The target is Altered inheritance of mitochondria protein 19 homolog, from Schizosaccharomyces.

Target sequence: MENKELRKSYFQRIYQSYIPAYAFGGALIASVPRAFKRPYGGPFVPGCLLCGGFNAIGGLAIASGDLTNGSGICTAWSIAYLMINATKSIKSFRLYPIALTTFATANAVGYGKTFMNEY

Starting minibinder: SEEKALEIGLKLLKLIGSVDLDFLSGDNDPEVAEEAEEKADEIVEEAADDEELYEEVEIHVFFFKEQIEYFKSAN

Computed backbone of the complex, before any changes:
């Protein structure tokens, strides 16, 4: 058991915890007031609510010990964020949307690898 | 509009969130999941007047339906 954990990269170890899910989910929920102002390149209100909320739910599952389902939820909803927002974020050349898209990419990759290793 | 976007987002959050929480707690009822899919489709139709909102909502409902299929296979 311990030897299998030692083969995981530091990046993979971060995505064994709930922290990136809560951080991204929290960032999206905090973006809701800004989304009402329709920021150039930023996420729209439904995206903030849904992707943020479900990353929080996935994070809750990981915190409760259900790493497989929690990582799966976080992966799915990070990908959903990317499908909707990645192109407009990158084309905006603004730090705020690009930072959120970068965060979503990291979570999709990190939690995606966690989910594939657990499922 | 922004008000409609908020209303629809909250409806979907409540609907999908309840299905996710039921699954995570082990309370998987296929009939409830099927009703949730039907309600999600109804909410998508509420967004039909706003093409930008409709596109976003449709993508989110697609991921919800894929999530339901995952829940069925996990049983």
């Amino acid at each position: 058991m311990e030897n299998k954990e030692l083969r995981k990269s530091y990046f993979q170890r971060i995505y064994q915890s709930y922290i990136p899910a809560y951080a991204f989910g929290g960032a999206l929920i905090a973006s809701v007031p800004r989304a009402f102002k329709r920021p150039y390149g930023g996420p729209f209100v439904p995206g903030c609510l849904l992707c943020g909320g479900f990353n929080a739910i996935g994070g809750l599952a990981i915190a409760s010990g259900d790493l497989t389902n929690g990582s799966g939820i976080c992966t799915a909803w990070s990908i959903a964020y990317l499908m909707i927002n990645a192109t407009k974020s990158i084309k905006s050349f603004r730090l705020y949307p690009i930072a959120l898209t970068t965060f979503a990419t990291a979570n999709a990759v990190g939690y995606g690898k966690t989910f594939m290793n657990e499922y | 509009s922004e008000e409609k976007a908020l209303e629809i987002g909250l409806k979907l959050l409540k609907l999908i969130g309840s299905v996710d929480l039921d699954f995570l707690s082990g309370d998987n009822d296929p009939e409830v999941a099927e009703e949730a899919e039907e309600k999600a489709d109804e909410i998508v139709e509420e967004a039909a007047d706003d093409e930008e909102l409709y596109e976003e909502v449709e993508i989110h409902v697609f991921f919800f339906k894929e999530q339901i299929e995952y829940f069925k296979s996990a049983n």

All structures and binding effects described here come from computation, not measurement.

## Round 1: Positions 2, 10 and 16

True or false: mutating the binder's glutamate 2 to leucine, leucine 10 to phenylalanine and isoleucine 16 to aspartate loosens binding. True, and the predicted drop is large.

No reliable complex emerges. In the starting design, Glu2 forms a salt bridge with the target's Arg38, and Ile16 rests against its Phe54 and Trp77. Burying a charge beside those rings is probably costly. The starting design remains the template for further mutations.

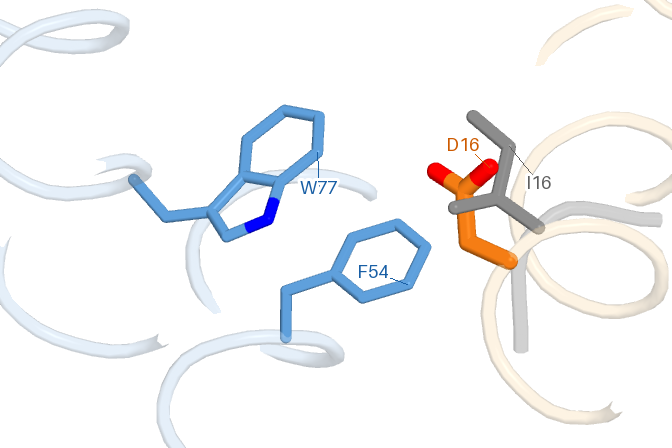
Isoleucine 16 to aspartate beside target Phe54 and Trp77, with the old side chain gray, the new one orange and target residues blue. Each close-up shows one of several predicted models, with close polar atoms joined by dashes; a bond that most other predictions lack is treated as absent in the text.

## Round 2: Positions 6, 13 and 57

Does changing leucine 6 to phenylalanine, leucine 13 to phenylalanine and valine 57 to isoleucine weaken binding? No, it is predicted to strengthen it.

Phe6 keeps the target's Phe36 and Val45 and adds Val32 and Leu49, while binder Leu10 lets go of Leu49. Phe13 reaches beyond target Phe54 to Gly53 and Ile57. The binder's own Ile57 gains a hold on target Pro46. The larger side chains likely cover this greasy surface more fully, and all three enter the template.

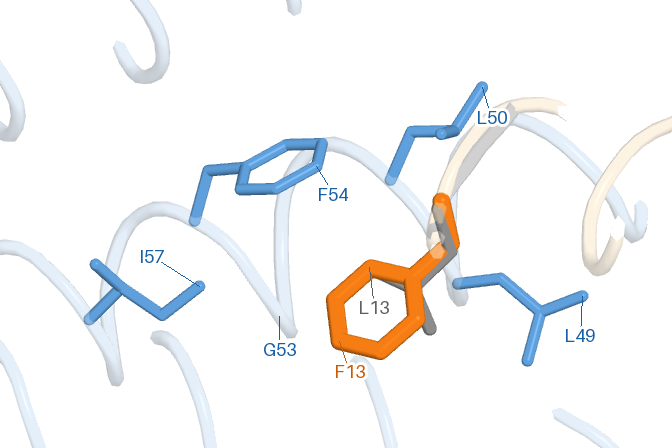
Leucine 13 to phenylalanine, with target Gly53, Phe54 and Ile57.

## Round 3: Positions 23 and 59

Do phenylalanine 23 to serine and isoleucine 59 to leucine disrupt association? Yes, predicted association suffers badly.

The binder has no convincing placement. Serine removes the ring that lies against target Asn69, and leucine reshapes the side chain meeting target Ile84. Either could be responsible.

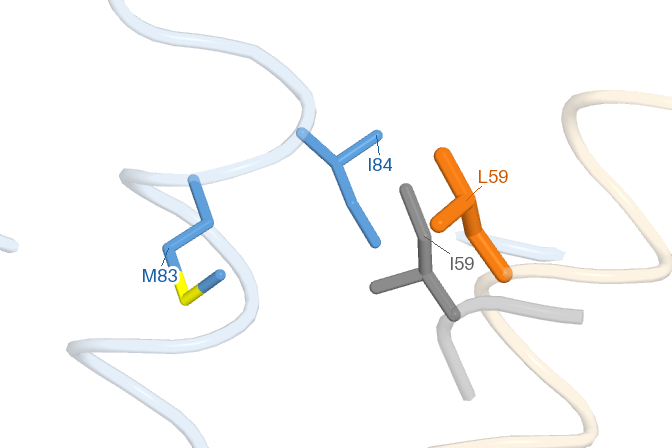
Isoleucine 59 to leucine, near target Met83 and Ile84.

## Round 4: Positions 24 and 57

Up, down or flat: where does binding go after leucine 24 to methionine and isoleucine 57 to valine? Down, by prediction.

Met24 keeps target Ile73 but loses Ala61, and the shorter Val57 gives up target Pro46. Binder Glu2 also loses its salt bridge. Thinner packing may explain the decline.

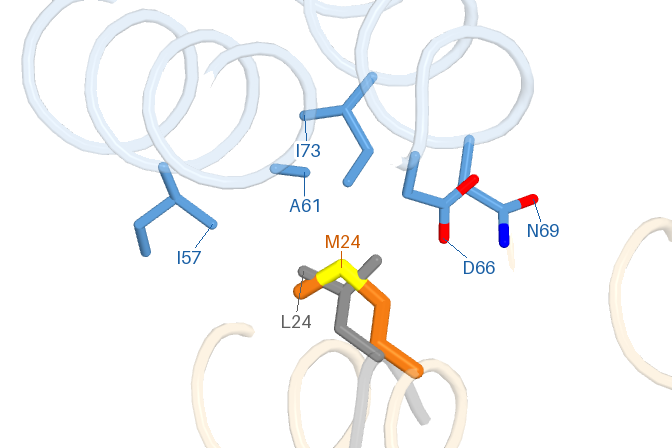
Leucine 24 to methionine, with target Ala61 and Ile73.

## Round 5: Positions 13, 20 and 70

Would binding be better or worse after phenylalanine 13 to glutamate, aspartate 20 to methionine and tyrosine 70 to histidine? Much worse, the prediction says.

With no dependable complex, the clues come from the template. Glutamate would bring a charge to the nonpolar patch around target Phe54, and histidine may not reproduce Tyr70's hydrogen bond to target Asn69.

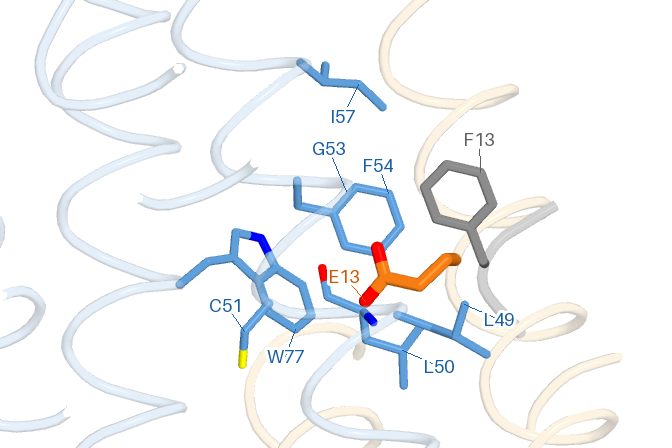
Phenylalanine 13 to glutamate, overlaid on the template's pose near target Phe54 and Ile57.

## Round 6: Positions 17 and 20

Is glycine 17 to alanine with aspartate 20 to isoleucine a gain, a loss or neutral for binding? A predicted gain.

Asp20 only grazes target Phe54 and Ile57, whereas Ile20 settles against Phe54, a more natural neighbor for a hydrocarbon. Ala17 stays as peripheral as the glycine, though it may steady the helix. Elsewhere, binder Gln67 gains a hydrogen bond to target Trp77, and Phe63 loses target Ala76. Both mutations join the template.

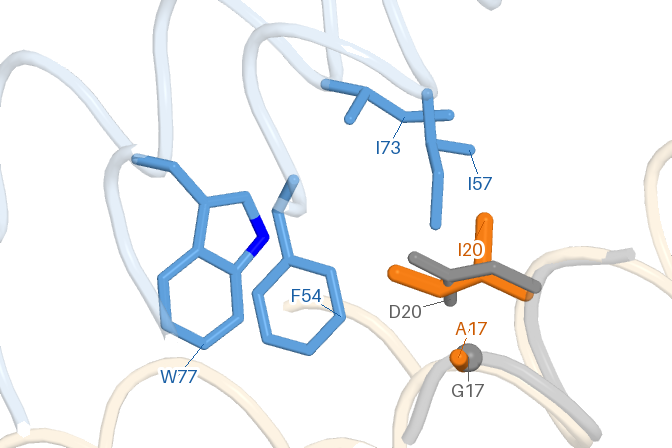
Aspartate 20 to isoleucine and glycine 17 to alanine, with target Phe54 and Ile57.

## Round 7: Positions 13, 17 and 60

True or false: with phenylalanine 13 to histidine, alanine 17 to glutamate and histidine 60 to tyrosine, the variant binds less tightly than the template. True, as modelled.

Tyr60 adds target Gly47, Cys51 and Ala80, and Glu17 reaches target Ile57, which His13 trades for Leu50. Broader contact is not enough, perhaps because two polar side chains now face a hydrophobic patch.

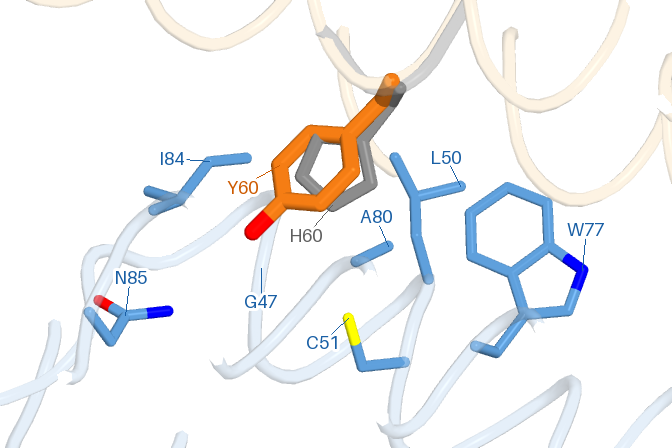
Histidine 60 to tyrosine, among target Leu50, Cys51, Trp77 and Ile84.

## Round 8: Positions 13, 20 and 56

Do phenylalanine 13 to proline, isoleucine 20 to tyrosine and glutamate 56 to arginine weaken binding? Yes, computed binding falls sharply.

No trustworthy arrangement appears. Proline removes a well-packed ring and probably distorts the binder's first helix. Arginine may also upset Glu56's hydrogen bond to the backbone of target Gly47.

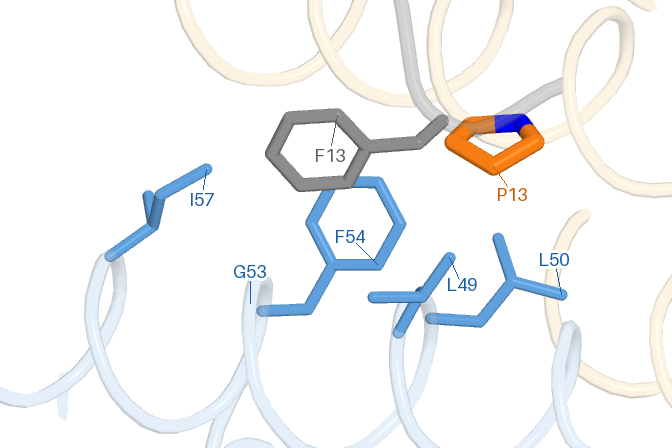
Phenylalanine 13 to proline, facing target Gly53, Phe54 and Ile57.

## Round 9: Positions 12, 13 and 52

Is association disrupted by leucine 12 to asparagine, phenylalanine 13 to aspartate and glutamate 52 to arginine? Yes, severely, in the prediction.

The binder finds no clear position. Its hydrophobic partners for target Leu50 and Phe54 turn polar, and Glu52's salt bridge with target Arg38 gives way to likely repulsion.

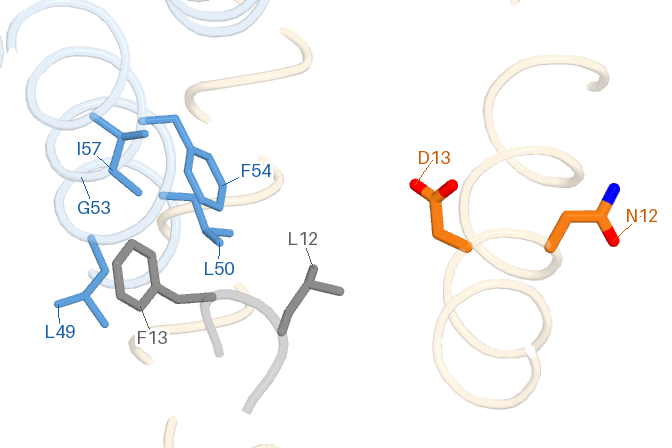
Phenylalanine 13 to aspartate and leucine 12 to asparagine, overlaid on the template's pose near target Leu50 and Phe54.

## Round 10: Positions 6 and 63

Is binding up, down or flat after phenylalanine 6 to methionine and phenylalanine 63 to alanine? Predicted binding is down.

Met6 preserves the contacts with target Phe36, Val45 and Leu49. Ala63 keeps target Trp77 but loses Ile79, Ala80 and Met83, although binder Ile59 and Phe62 pick up Met83. The small alanine looks the likelier cause, but it is not tested alone.

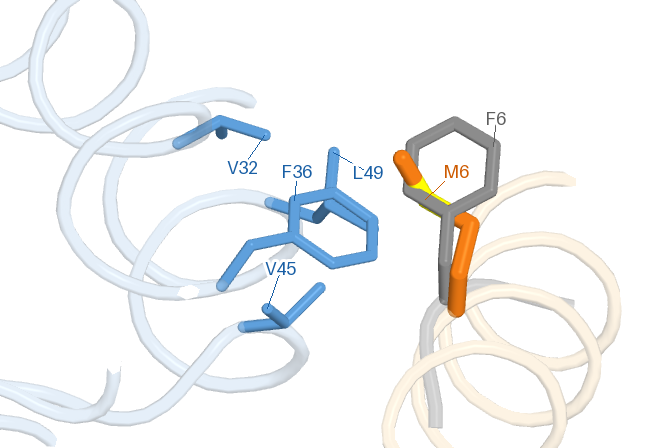
Phenylalanine 6 to methionine, with target Phe36, Val45 and Leu49.

## Round 11: Positions 2, 52 and 67

Would the binder do better or worse with glutamate 2 to lysine, glutamate 52 to tyrosine and glutamine 67 to histidine? It is expected to bind far worse.

His67 retains the hydrogen bond to target Trp77, but both salt bridges to Arg38 disappear. New hydrogen bonds, from Lys2 to the target's Phe36 backbone and from Tyr52 to its Lys88, apparently cannot compensate.

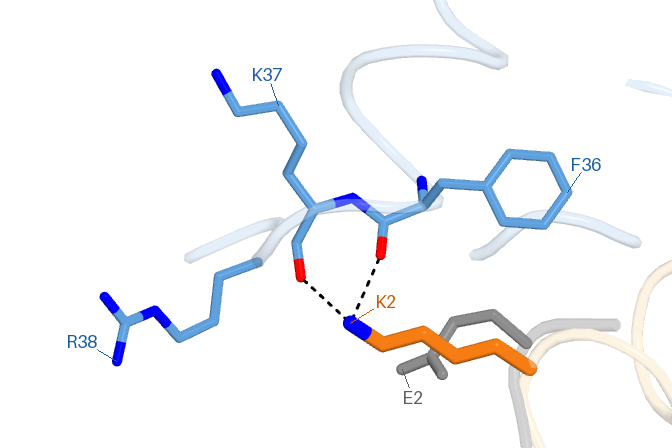
Glutamate 2 to lysine, beside target Phe36, Lys37 and Arg38.

## Round 12: Positions 24, 52 and 63

Gain, loss or neutral: which describes leucine 24 to methionine, glutamate 52 to alanine and phenylalanine 63 to tyrosine? A large loss in predicted binding.

Met24 adds target Asn69 as binder Phe23 loses it, and Tyr63 keeps the old ring's neighbors. Ala52 cannot pair with target Arg38. That missing bridge and a hydroxyl in nonpolar surroundings are both plausible costs.

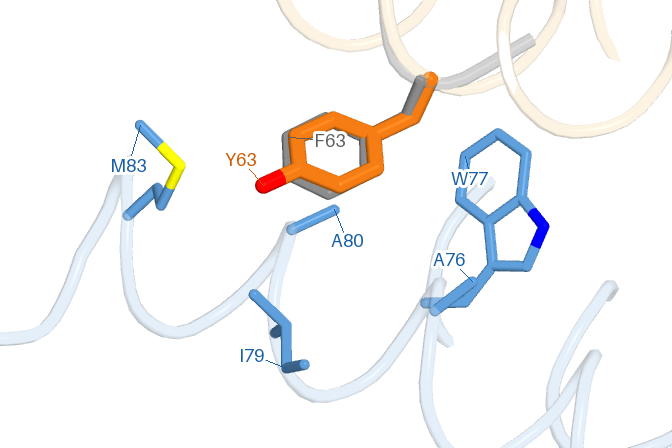
Phenylalanine 63 to tyrosine, with target Trp77, Ile79, Ala80 and Met83.

## Round 13: Positions 6, 53 and 63

True or false: phenylalanine 6 to glutamine, leucine 53 to arginine and phenylalanine 63 to tyrosine loosen the binder's grip. True, by a wide computed margin.

No credible complex results. All three mutations add polarity at hydrophobic contacts, around target Phe36, Phe44 and Ala80 respectively, which probably makes those surfaces harder to bury.

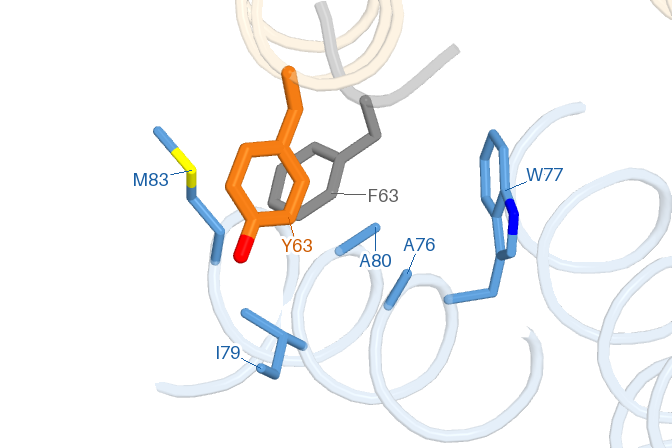
Phenylalanine 63 to tyrosine, overlaid on the template's pose near target Trp77 and Met83.

## Round 14: Positions 2 and 67

Does mutating glutamate 2 to tyrosine and glutamine 67 to tryptophan weaken binding? Yes, it is predicted to.

Tyr2 keeps target Phe36 but forfeits the Arg38 salt bridge. Trp67 exchanges the hydrogen bond to target Trp77 for packing against Asn69, Gly72 and Ile73. Bulk seems a poor substitute for these polar pairings.

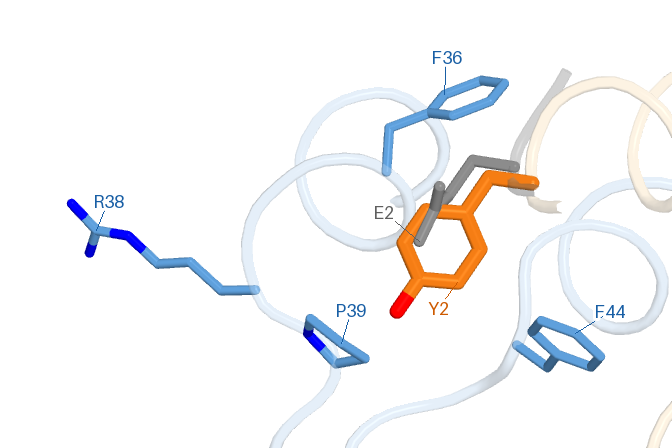
Glutamate 2 to tyrosine, near target Phe36 and Arg38.

## Round 15: Positions 5, 17 and 63

Up, down or flat: what follows alanine 5 to glycine, alanine 17 to valine and phenylalanine 63 to isoleucine? Predicted binding is roughly flat.

Gly5 loses target Phe44 and only brushes Pro46, while Val17 makes firmer contact with target Phe54 and Ile57. Ile63 holds target Trp77 and Ala80, swapping Ile79 and Met83 for Ala76. Gains and losses may cancel, and the template stays unchanged.

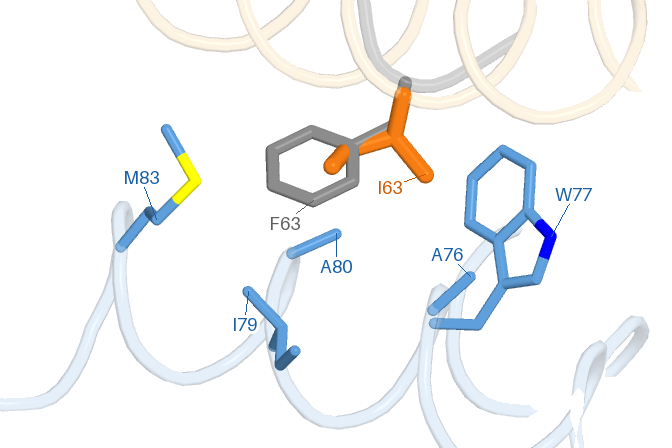
Phenylalanine 63 to isoleucine, with target Ala76, Trp77 and Ala80.

## Round 16: Positions 6, 16 and 70

Is binding better or worse after phenylalanine 6 to tyrosine, isoleucine 16 to tyrosine and tyrosine 70 to phenylalanine? Far worse, as computed.

Tyr6 keeps its neighbors and adds target Val32, but brings a hydroxyl to a greasy site. Tyr16 loses target Trp77, and Phe70 cannot hydrogen-bond to target Asn69. Any of these could contribute.

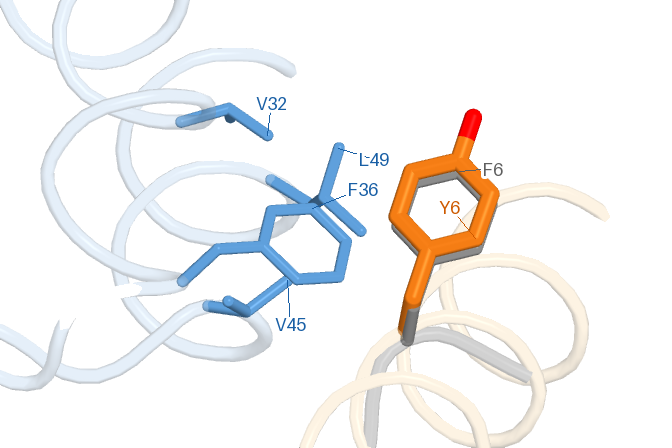
Phenylalanine 6 to tyrosine, among target Val32, Phe36, Val45 and Leu49.

## Round 17: Positions 2, 5 and 13

Do glutamate 2 to glutamine, alanine 5 to leucine and phenylalanine 13 to isoleucine disrupt association? Yes, the predicted disruption is severe.

The binder's placement becomes uncertain. Glutamine lacks the charge that pairs with target Arg38, leucine may crowd target Phe44 and Pro46, and isoleucine probably covers less surface than the ring.

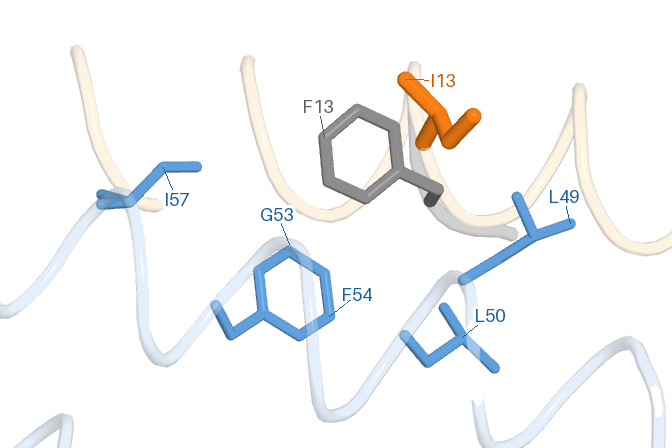
Phenylalanine 13 to isoleucine, overlaid on the template's pose near target Gly53, Phe54 and Ile57.

## What the predictions favor

The best design is the template from round 6, predicted to bind far better than the start. It carries Phe6, Phe13, Ala17, Ile20 and Ile57.

Final sequence: SEEKAFEIGLKLFKLIASVILDFLSGDNDPEVAEEAEEKADEIVEEAADDEELYEEIEIHVFFFKEQIEYFKSAN

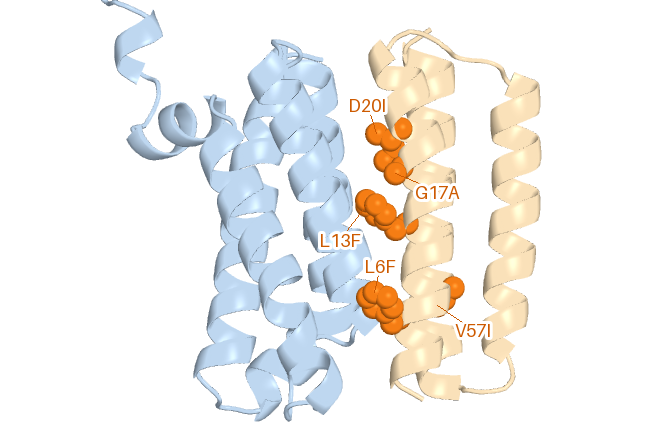
The final complex, with the target pale blue, the binder pale orange and side chains that differ from the start as orange spheres.

Because the mutations come in groups, preferences at single positions are inferences. The predictions favor a broad hydrophobic face on the binder's first and third helices. On the first, that means phenylalanines at 6 and 13, facing target Phe36 and Phe54, supported by aliphatic side chains at 12, 16, 20 and 24 and a small residue at 5. On the third, it means Ile57 against target Pro46 and a sizeable nonpolar residue at 63, where isoleucine appears tolerable in place of phenylalanine.

Around that face, they favor glutamates at 2 and 52 for target Arg38, and hydrogen bonds from Gln67 and Tyr70 to target Trp77 and Asn69. They argue against charged or polar replacements in the hydrophobic face, especially at 13, against proline within the first helix, and against trading salt bridges for bulk.